# Shaping a minibinder for ribosomal protein L11 methyltransferase

A tryptophan, with its broad aromatic ring, sits in a helix near the start of our target, the ribosomal protein L11 methyltransferase from Flavobacteriaceae. Our binder is a helical protein of 87 residues that lays its third and fourth helices against this region. All structures and outcomes here come from computer prediction, and none has been checked by experiment.

Target: MENNTTNLLYVEYDFKVVPQQPWNDVLMAQLGEVGFESFIETDHGIKAYILQSQDSDEVLEGVSIMKNDLCDIAFAKADVPPTNWNAEWEKNFDPIIVNDRCEVRAPFHKASGVEYDIVIEPKMSFGTGHHQTTHMMIEHLLKEDLNDLDVLDIGSGTGVLAILAQMRGAKKVDAIDIDTWCYENALENVERNNADKVNVILGGAEQLDGRLYDFIIANINRNILLQDIPVYAKSLKSGGTILFSGFYEEDLVHIQEKCNESSINYDSHLYKDNWIAVKMIKDEL

Starting binder: MRRVREEAHRLLRSNDNREALEFLGEQRDRLAAEGLESEIERQLFEVFDDILGIARRAFERGDPRARRPIVIAISLLLMLVAAIEAR

The two are predicted to dock like this:
């Protein structure tokens, strides 16, 4: 009657990736092809997990991003004892606490007693998002009064920002993600937090056709943002606000230039560890 | 290259993974035939080609998560196009 799950030995690879996007995503995709089973995004890159029986000194030879000049990747590895697998995995999910007002935590964390307590179920593939961008986007949302507004969270991931938007008074929040895993995770998180005004939608930018919002949240990587800004602009009401994150300081000027083409103008931004979260406002008609 | 960016943008907004993979394959073949001039271009192409292979295999086996590597491949194509245009 042996429990085979207690006999599994994992190796943790802690990758430092500079710049993190898009290279975290590329690295996770390539690591999945050589036997890595689980991934967690961290504030410096990713952690990846492989069975010890599948690990070797040569495992990364098939991971082409490790051997180029597009990004800098370093790593350290350590065995994860089988009796501690759940505890070790859980140690990688620190709560996000913003201005002593908002906490984003896993179900196994104790609530700290802040004004906005958001419980997110972590998933082993593709973590709960970048700590820096989520922190800054929460910081922006804590400054916004969303009372009675229609809100969009495009690229919603776990749904954390959509849930907060409801807590900040939104009348309706559409949380849209093209990724089936994100969609399923967001459905669970919305239910867990009783966010009954958040409508979770599986789909891409086509879901925006014919819809208008007072406020748009887009925590999405640089390349997708630059392509999709015109679509977001068509869905943003005159005088409406849009928050962008998922890009670095050097990219801010390009995001601003693209927005200006649609009469969407810079208001302010936050900076954390090279990441930017910018607030933009569309001109009144 | 403007046409390539416009089509990539359209495909990012659509859920048609088969159409996206056909487009990406066409661009992969065209870029290989036209040649790459810099080490950055060659490295971007290598990563793009590898991710496209991952996306194709996921799509062929019916994996509902095939969309993610498709989006990554489109993003890499756009970076490669930008590098070529910066010559």
């Amino acid at each position: 009657m042996e429990n085979n799950t207690t006999n599994l030995l994992y190796v943790e690879y802690d990758f430092k990736v500079v710049p993190q996007q898009p290279w975290n995503d590329v690295l996770m995709a390539q690591l999945g092809e050589v036997g890595f089973e689980s991934f967690i995004e961290t504030d410096h890159g990713i952690k990846a997990y492989i069975l010890q029986s599948q690990d070797s000194d040569e495992v990364l030879e098939g991971v082409s991003i490790m051997k180029n000049d597009l990004c800098d990747i370093a790593f350290a590895k350590a065995d994860v004892p089988p009796t501690n697998w759940n505890a070790e995995w859980e140690k990688n999910f620190d709560p996000i606490i913003v201005n002593d007002r908002c906490e984003v935590r896993a179900p196994f964390h104790k609530a700290s007693g802040v004004e906005y307590d958001i419980v997110i179920e972590p998933k082993m593939s593709f973590g709960t998002g970048h700590h820096q961008t989520t922190h800054m986007m929460i910081e922006h949302l804590l400054k916004e009064d969303l009372n009675d507004l229609d809100v969009l969270d495009i690229g919603s991931g776990t749904g954390v920002l959509a849930i907060l938007a409801q807590m900040r008074g939104a009348k309706k929040v559409d949380a849209i993600d093209i990724d089936t895993w994100c969609y399923e995770n967001a459905l669970e998180n919305v239910e867990r937090n009783n966010a009954d005004k958040v409508n979770v939608i599986l789909g891409g930018a086509e879901q925006l056709d014919g819809r208008l919002y007072d406020f748009i949240i887009a925590n999405i990587n640089r390349n997708i943002l630059l392509q999709d800004i015109p679509v977001y602009a068509k869905s943003l009401k005159s005088g409406g606000t849009i928050l962008f994150s998922g890009f670095y300081e050097e990219d801010l000027v390009h995001i601003q230039e693209k927005c200006n083409e649609s009469s969407i103008n810079y208001d302010s931004h936050l900076y954390k560890d090279n990441w930017i979260a910018v607030k933009m406002i569309k001109d009144e008609l | 290259m403007r046409r390539v960016r416009e089509e990539a943008h359209r495909l990012l907004r659509s859920n048609d993974n088969r159409e996206a993979l056909e487009f990406l394959g066409e661009q992969r073949d065209r870029l290989a035939a036209e040649g790459l001039e810099s080490e950055i271009e060659r490295q971007l192409f290598e990563v793009f080609d590898d991710i496209l292979g991952i996306a194709r295999r996921a799509f062929e086996r019916g994996d509902p998560r095939a969309r993610r590597p498709i989006v990554i491949a489109i993003s890499l194509l756009l970076m490669l196009v930008a590098a070529i245009e910066a010559r």

Every change is made in the binder and compared with the current lead, initially the starting design.

## Round 1: I72L

What does I72L, a swap between isomers in helix 4, do?

Prediction: The change is computed to be favorable. Binder I72 touches target D25, whereas L72 also reaches target V26. Leucine branches farther from the backbone, which plausibly helps it meet that valine, and it generally suits helices well. Although binder R68 loses its salt bridge to target D25, this design becomes the current lead.

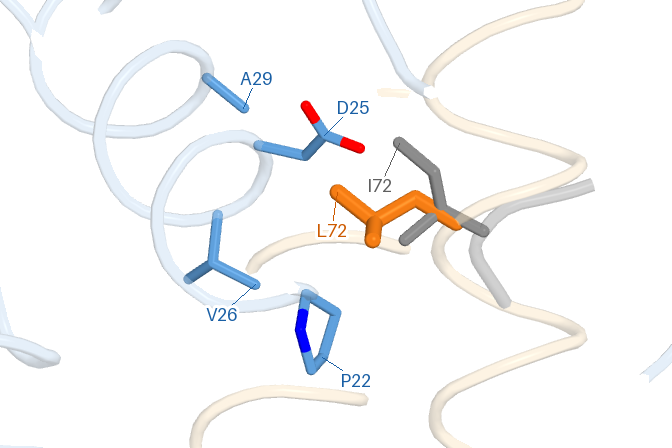
I72L near target P22, D25, V26 and A29, with the old side chain gray, the new one orange and target residues blue. In every panel, a dashed line is a polar contact in that particular model; the description keeps to bonds found in a majority of the models.

## Round 2: R57F/L72K

How does R57F/L72K, spanning helices 3 and 4, fare?

Prediction: The pair is computed to be strongly unfavorable, and no reliable bound arrangement emerges. Phenylalanine cannot reproduce the salt bridge from binder R57 to target E33, and lysine brings charge where L72 meets target V26. Either could be responsible. We keep the current lead.

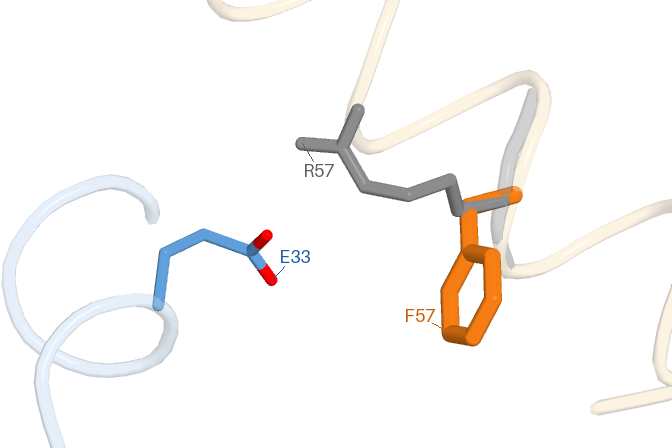
R57F near target E33, with the variant laid onto the earlier pose.

## Round 3: R65Y/R68N

What if R65Y/R68N replaces two arginines in helix 4?

Prediction: This combination is computed to be unfavorable. The binder shifts, and Y65 keeps the old arginine's contact with target W181, adding a hydrogen bond to it and a contact with target S125. In the current lead, R68 lies against target F126 and W181 and pairs with D179; N68 retains only F126. Losing that reach and charge may matter, but the changes are not separated, and both are dropped.

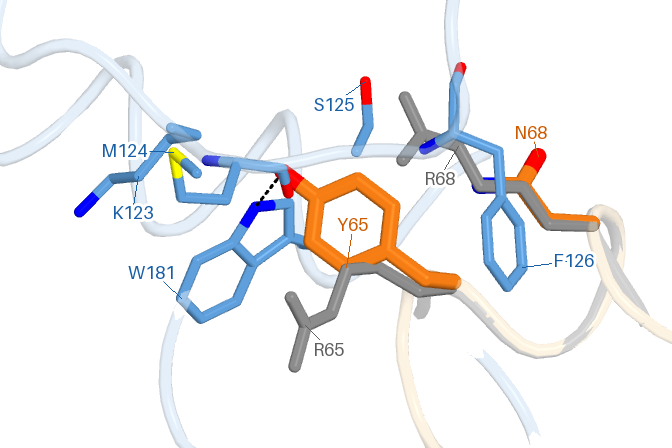
R65Y/R68N near target S125, F126 and W181, with the old binder laid onto the new pose.

## Round 4: L72Q

How does a polar amide, L72Q, do in helix 4?

Prediction: The effect is computed to be highly unfavorable. Binder Q72 still touches target D25 and hydrogen bonds to its backbone, but target V26 loses contact with both this position and binder V47. New hydrogen bonds elsewhere apparently cannot repay the lost nonpolar packing. Leucine stays.

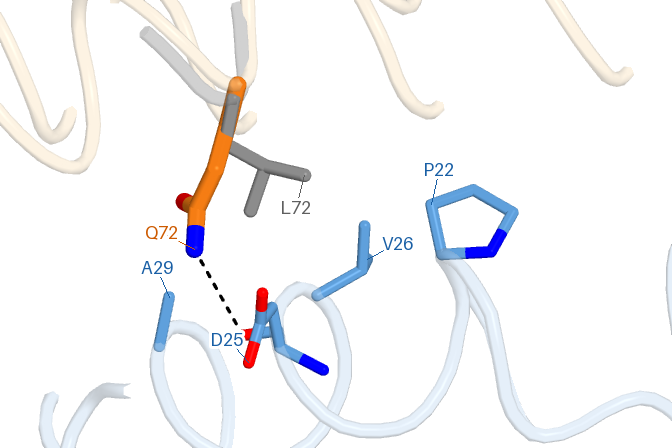
L72Q beside target P22, D25, V26 and A29.

## Round 5: R65A

What happens when R65A trims a helix 4 side chain to a methyl group?

Prediction: It is computed to be about neutral. The binder repositions, and residue 65 trades target W181 for G127. Binder N15 leaves target I178 for Y248 and E250, F59 meets target N221, and the salt bridge from R68 to target D179 disappears. Gains and losses may balance, so arginine 65 seems dispensable. The current lead stands.

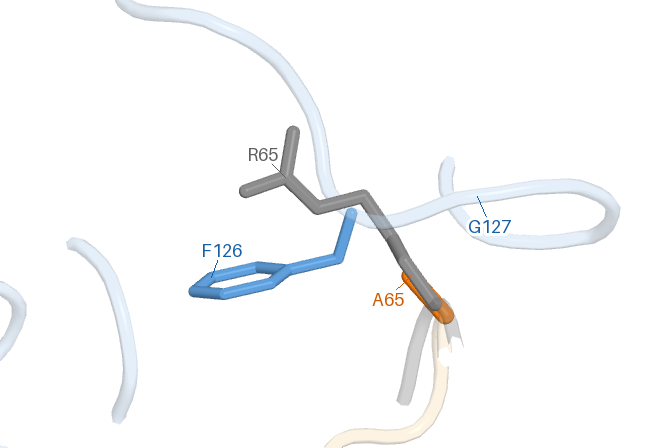
R65A near target F126 and G127, with the old binder laid onto the new pose.

## Round 6: D50Q

What comes of D50Q, a longer, uncharged side chain in helix 3?

Prediction: An unfavorable result is computed. Binder Q50 preserves aspartate's hydrogen bond to target Q30 and adds one to target S64. Meanwhile binder I54 parts from target Q30, and N15 from target I178. Those same losses accompany the neutral R65A, so the contacts offer no clear explanation. We retain D50.

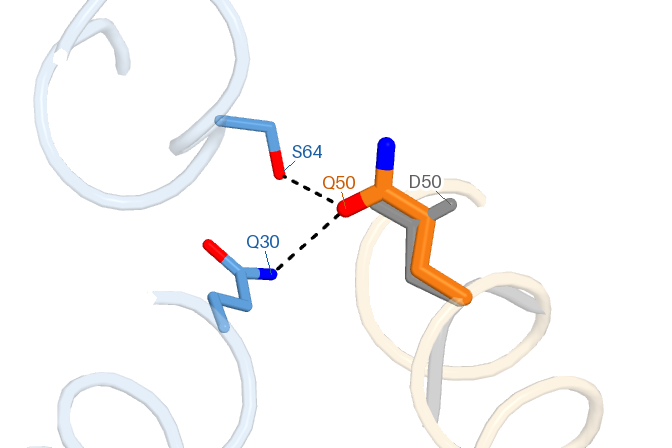
D50Q with target Q30 and S64.

## Round 7: L44I

What does the isomer swap L44I do in helix 3?

Prediction: Essentially no difference is computed. Either side chain rests against target L70, and binder Q43 gains a hydrogen bond to target D69. This nonpolar contact appears to tolerate both shapes. L44 remains.

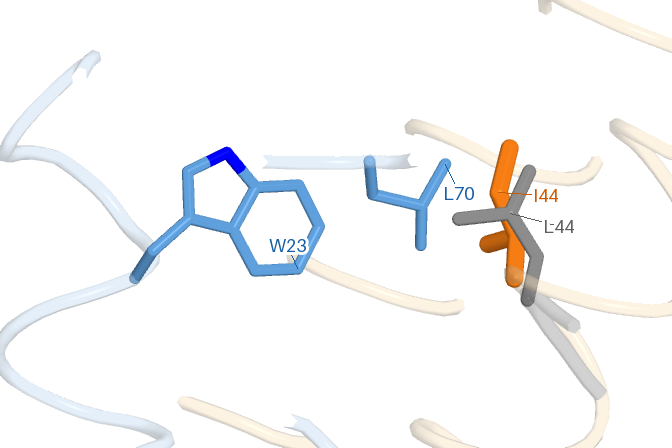
L44I near target W23 and L70.

## Round 8: L72I/A83Y

What follows from L72I/A83Y, both in helix 4?

Prediction: Together they are computed to be unfavorable. Restoring isoleucine gives up target V26 and leaves only D25, while binder position 83 has no lasting target contact as alanine or tyrosine. Round 1 makes the reversion the likelier cause, though tyrosine is never tested alone. Neither change is kept.

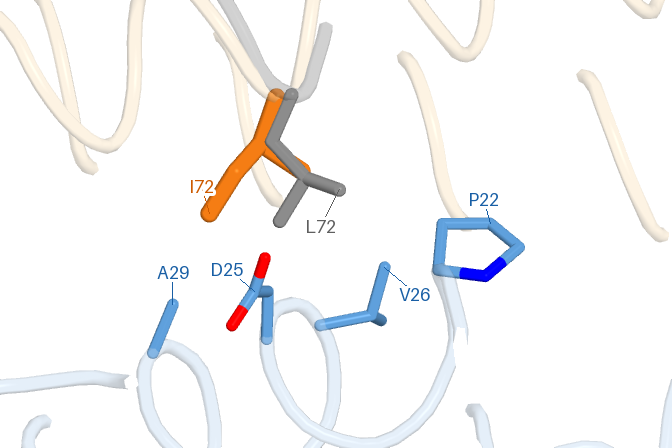
L72I beside target P22, D25, V26 and A29.

## Round 9: R68V/L72K

How does helix 4 respond to R68V/L72K?

Prediction: The outcome is computed to be severely unfavorable, with no trustworthy placement of the binder. Valine lacks the length and charge that let R68 pair with target D179, and lysine again replaces the leucine facing target V26. Lysine is common to this round and round 2, which makes it a suspect without isolating it. The current lead holds.

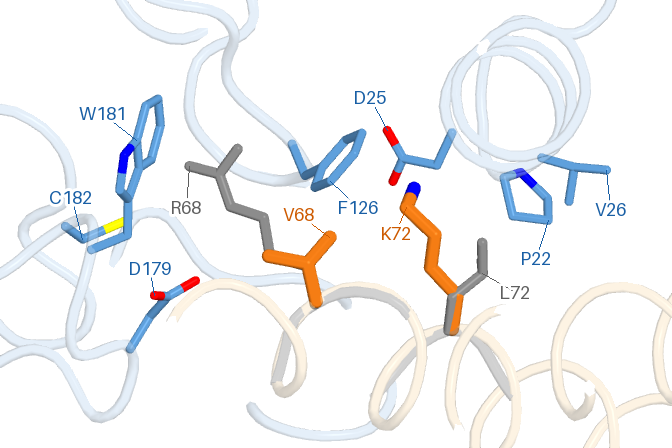
R68V/L72K near target D25, V26, F126, D179 and W181, with the variant laid onto the earlier pose.

## Round 10: I51S

What about a small hydroxyl side chain in helix 3, I51S?

Prediction: This change is computed to be very unfavorable. Binder I51 presses against target V26, but serine holds no consistent contact. The binder moves, D50 loses its hydrogen bond to target Q30, and R68 leaves target F126 and D179. The isoleucine's bulk probably helps seat the whole interface, and we keep it.

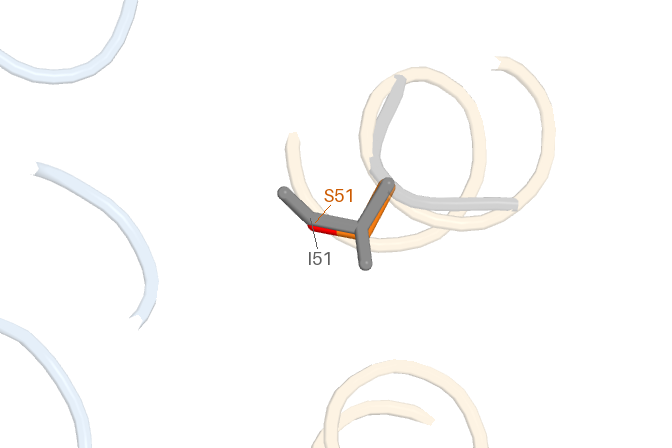
I51S, with the old binder laid onto the new pose and no target residue close enough to be drawn.

## Round 11: V47E

What happens when V47E puts an acid in helix 3?

Prediction: A large unfavorable effect is computed. Binder E47 hydrogen bonds to target Q30, S64 and N68 and touches S64 and I65, but abandons valine's contact with target V26. Partly burying a carboxylate costs favorable interactions with water, and these neutral partners may not make up for that. V47 stays.

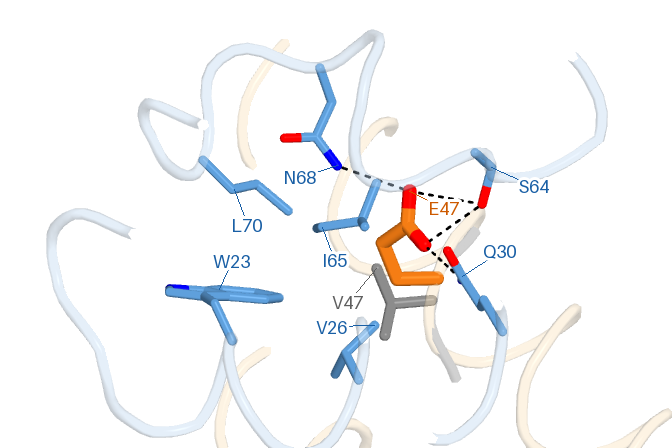
V47E among target V26, Q30, S64, I65 and N68.

## Round 12: H9Y

What does H9Y do over in helix 1?

Prediction: The substitution is computed to leave things much as they are. Binder H9 touches target Q227, and the larger tyrosine also reaches target N223. Extra contact with this polar surface seems to earn little, so the current lead is unchanged.

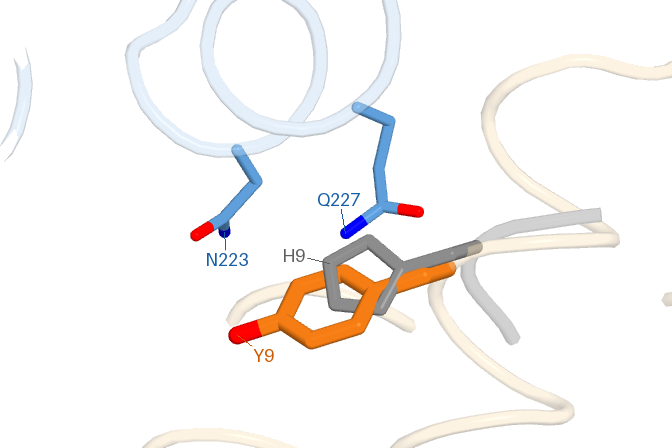
H9Y beside target N223 and Q227.

## Round 13: L76R

How does L76R, a positive charge in helix 4, fare?

Prediction: It is computed to be deeply unfavorable, and the binder finds no convincing position. Binder L76 nestles against target W23, our opening tryptophan, and V26. Arginine can stack on aromatic rings, but here its long, charged side chain probably fits a nonpolar spot poorly. We keep L76.

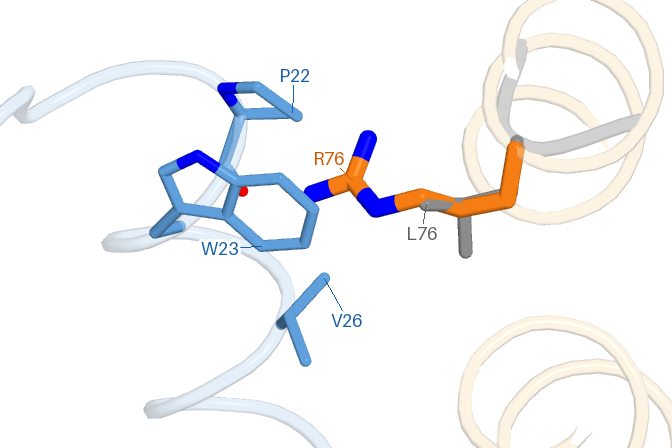
L76R near target P22, W23 and V26, with the variant laid onto the earlier pose.

## Round 14: H9E/P69F

What results from H9E/P69F, in helices 1 and 4?

Prediction: The pair is computed to be favorable. Binder E9 replaces histidine's packing against target Q227 with a hydrogen bond involving backbone. P69 has no persistent target contact, whereas F69 lies against target A29 and F126, and binder R65 moves from target W181 to F126. The ring plausibly extends the nonpolar interface, and removing proline may steady the helix, but neither change can claim the credit alone. Both enter the current lead.

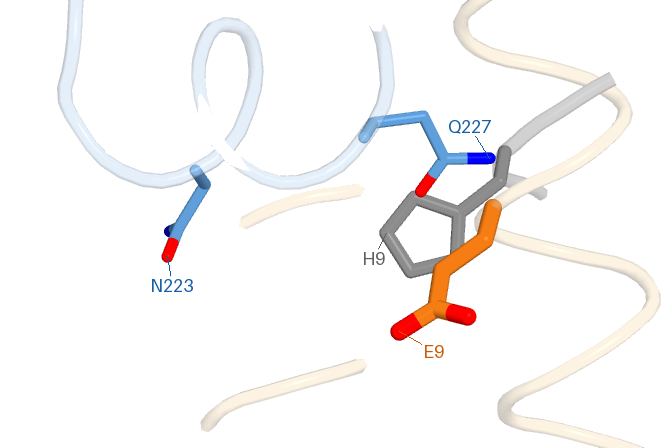
H9E beside target N223 and Q227.

## What this target wants

The best design overall carries H9E/P69F/I72L. It is computed to be far more favorable than the start, with a confidently predicted interface.

Final binder: MRRVREEAERLLRSNDNREALEFLGEQRDRLAAEGLESEIERQLFEVFDDILGIARRAFERGDPRARRFIVLAISLLLMLVAAIEAR

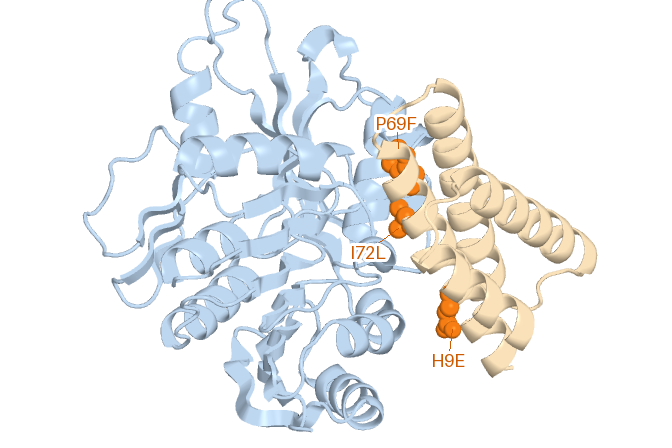
The final complex, with the target pale blue, the binder pale orange and side chains that differ from the start as orange spheres.

Above all, the predictions favor nonpolar side chains around target V26 and W23, supplied by binder V47, I51, L72 and L76. At position 72 they prefer leucine to isoleucine, while position 44 accepts either against target L70. Binder F69, reaching target A29 and F126, is favored in combination with E9.

Around that core, the best design keeps binder D50 hydrogen bonded to target Q30, R57 paired with target E33 and R68 with target D179, although these arginines are never changed singly. Positions 9 and 65 appear more forgiving. The predictions argue against charged or polar side chains facing target V26, even where they would add hydrogen bonds.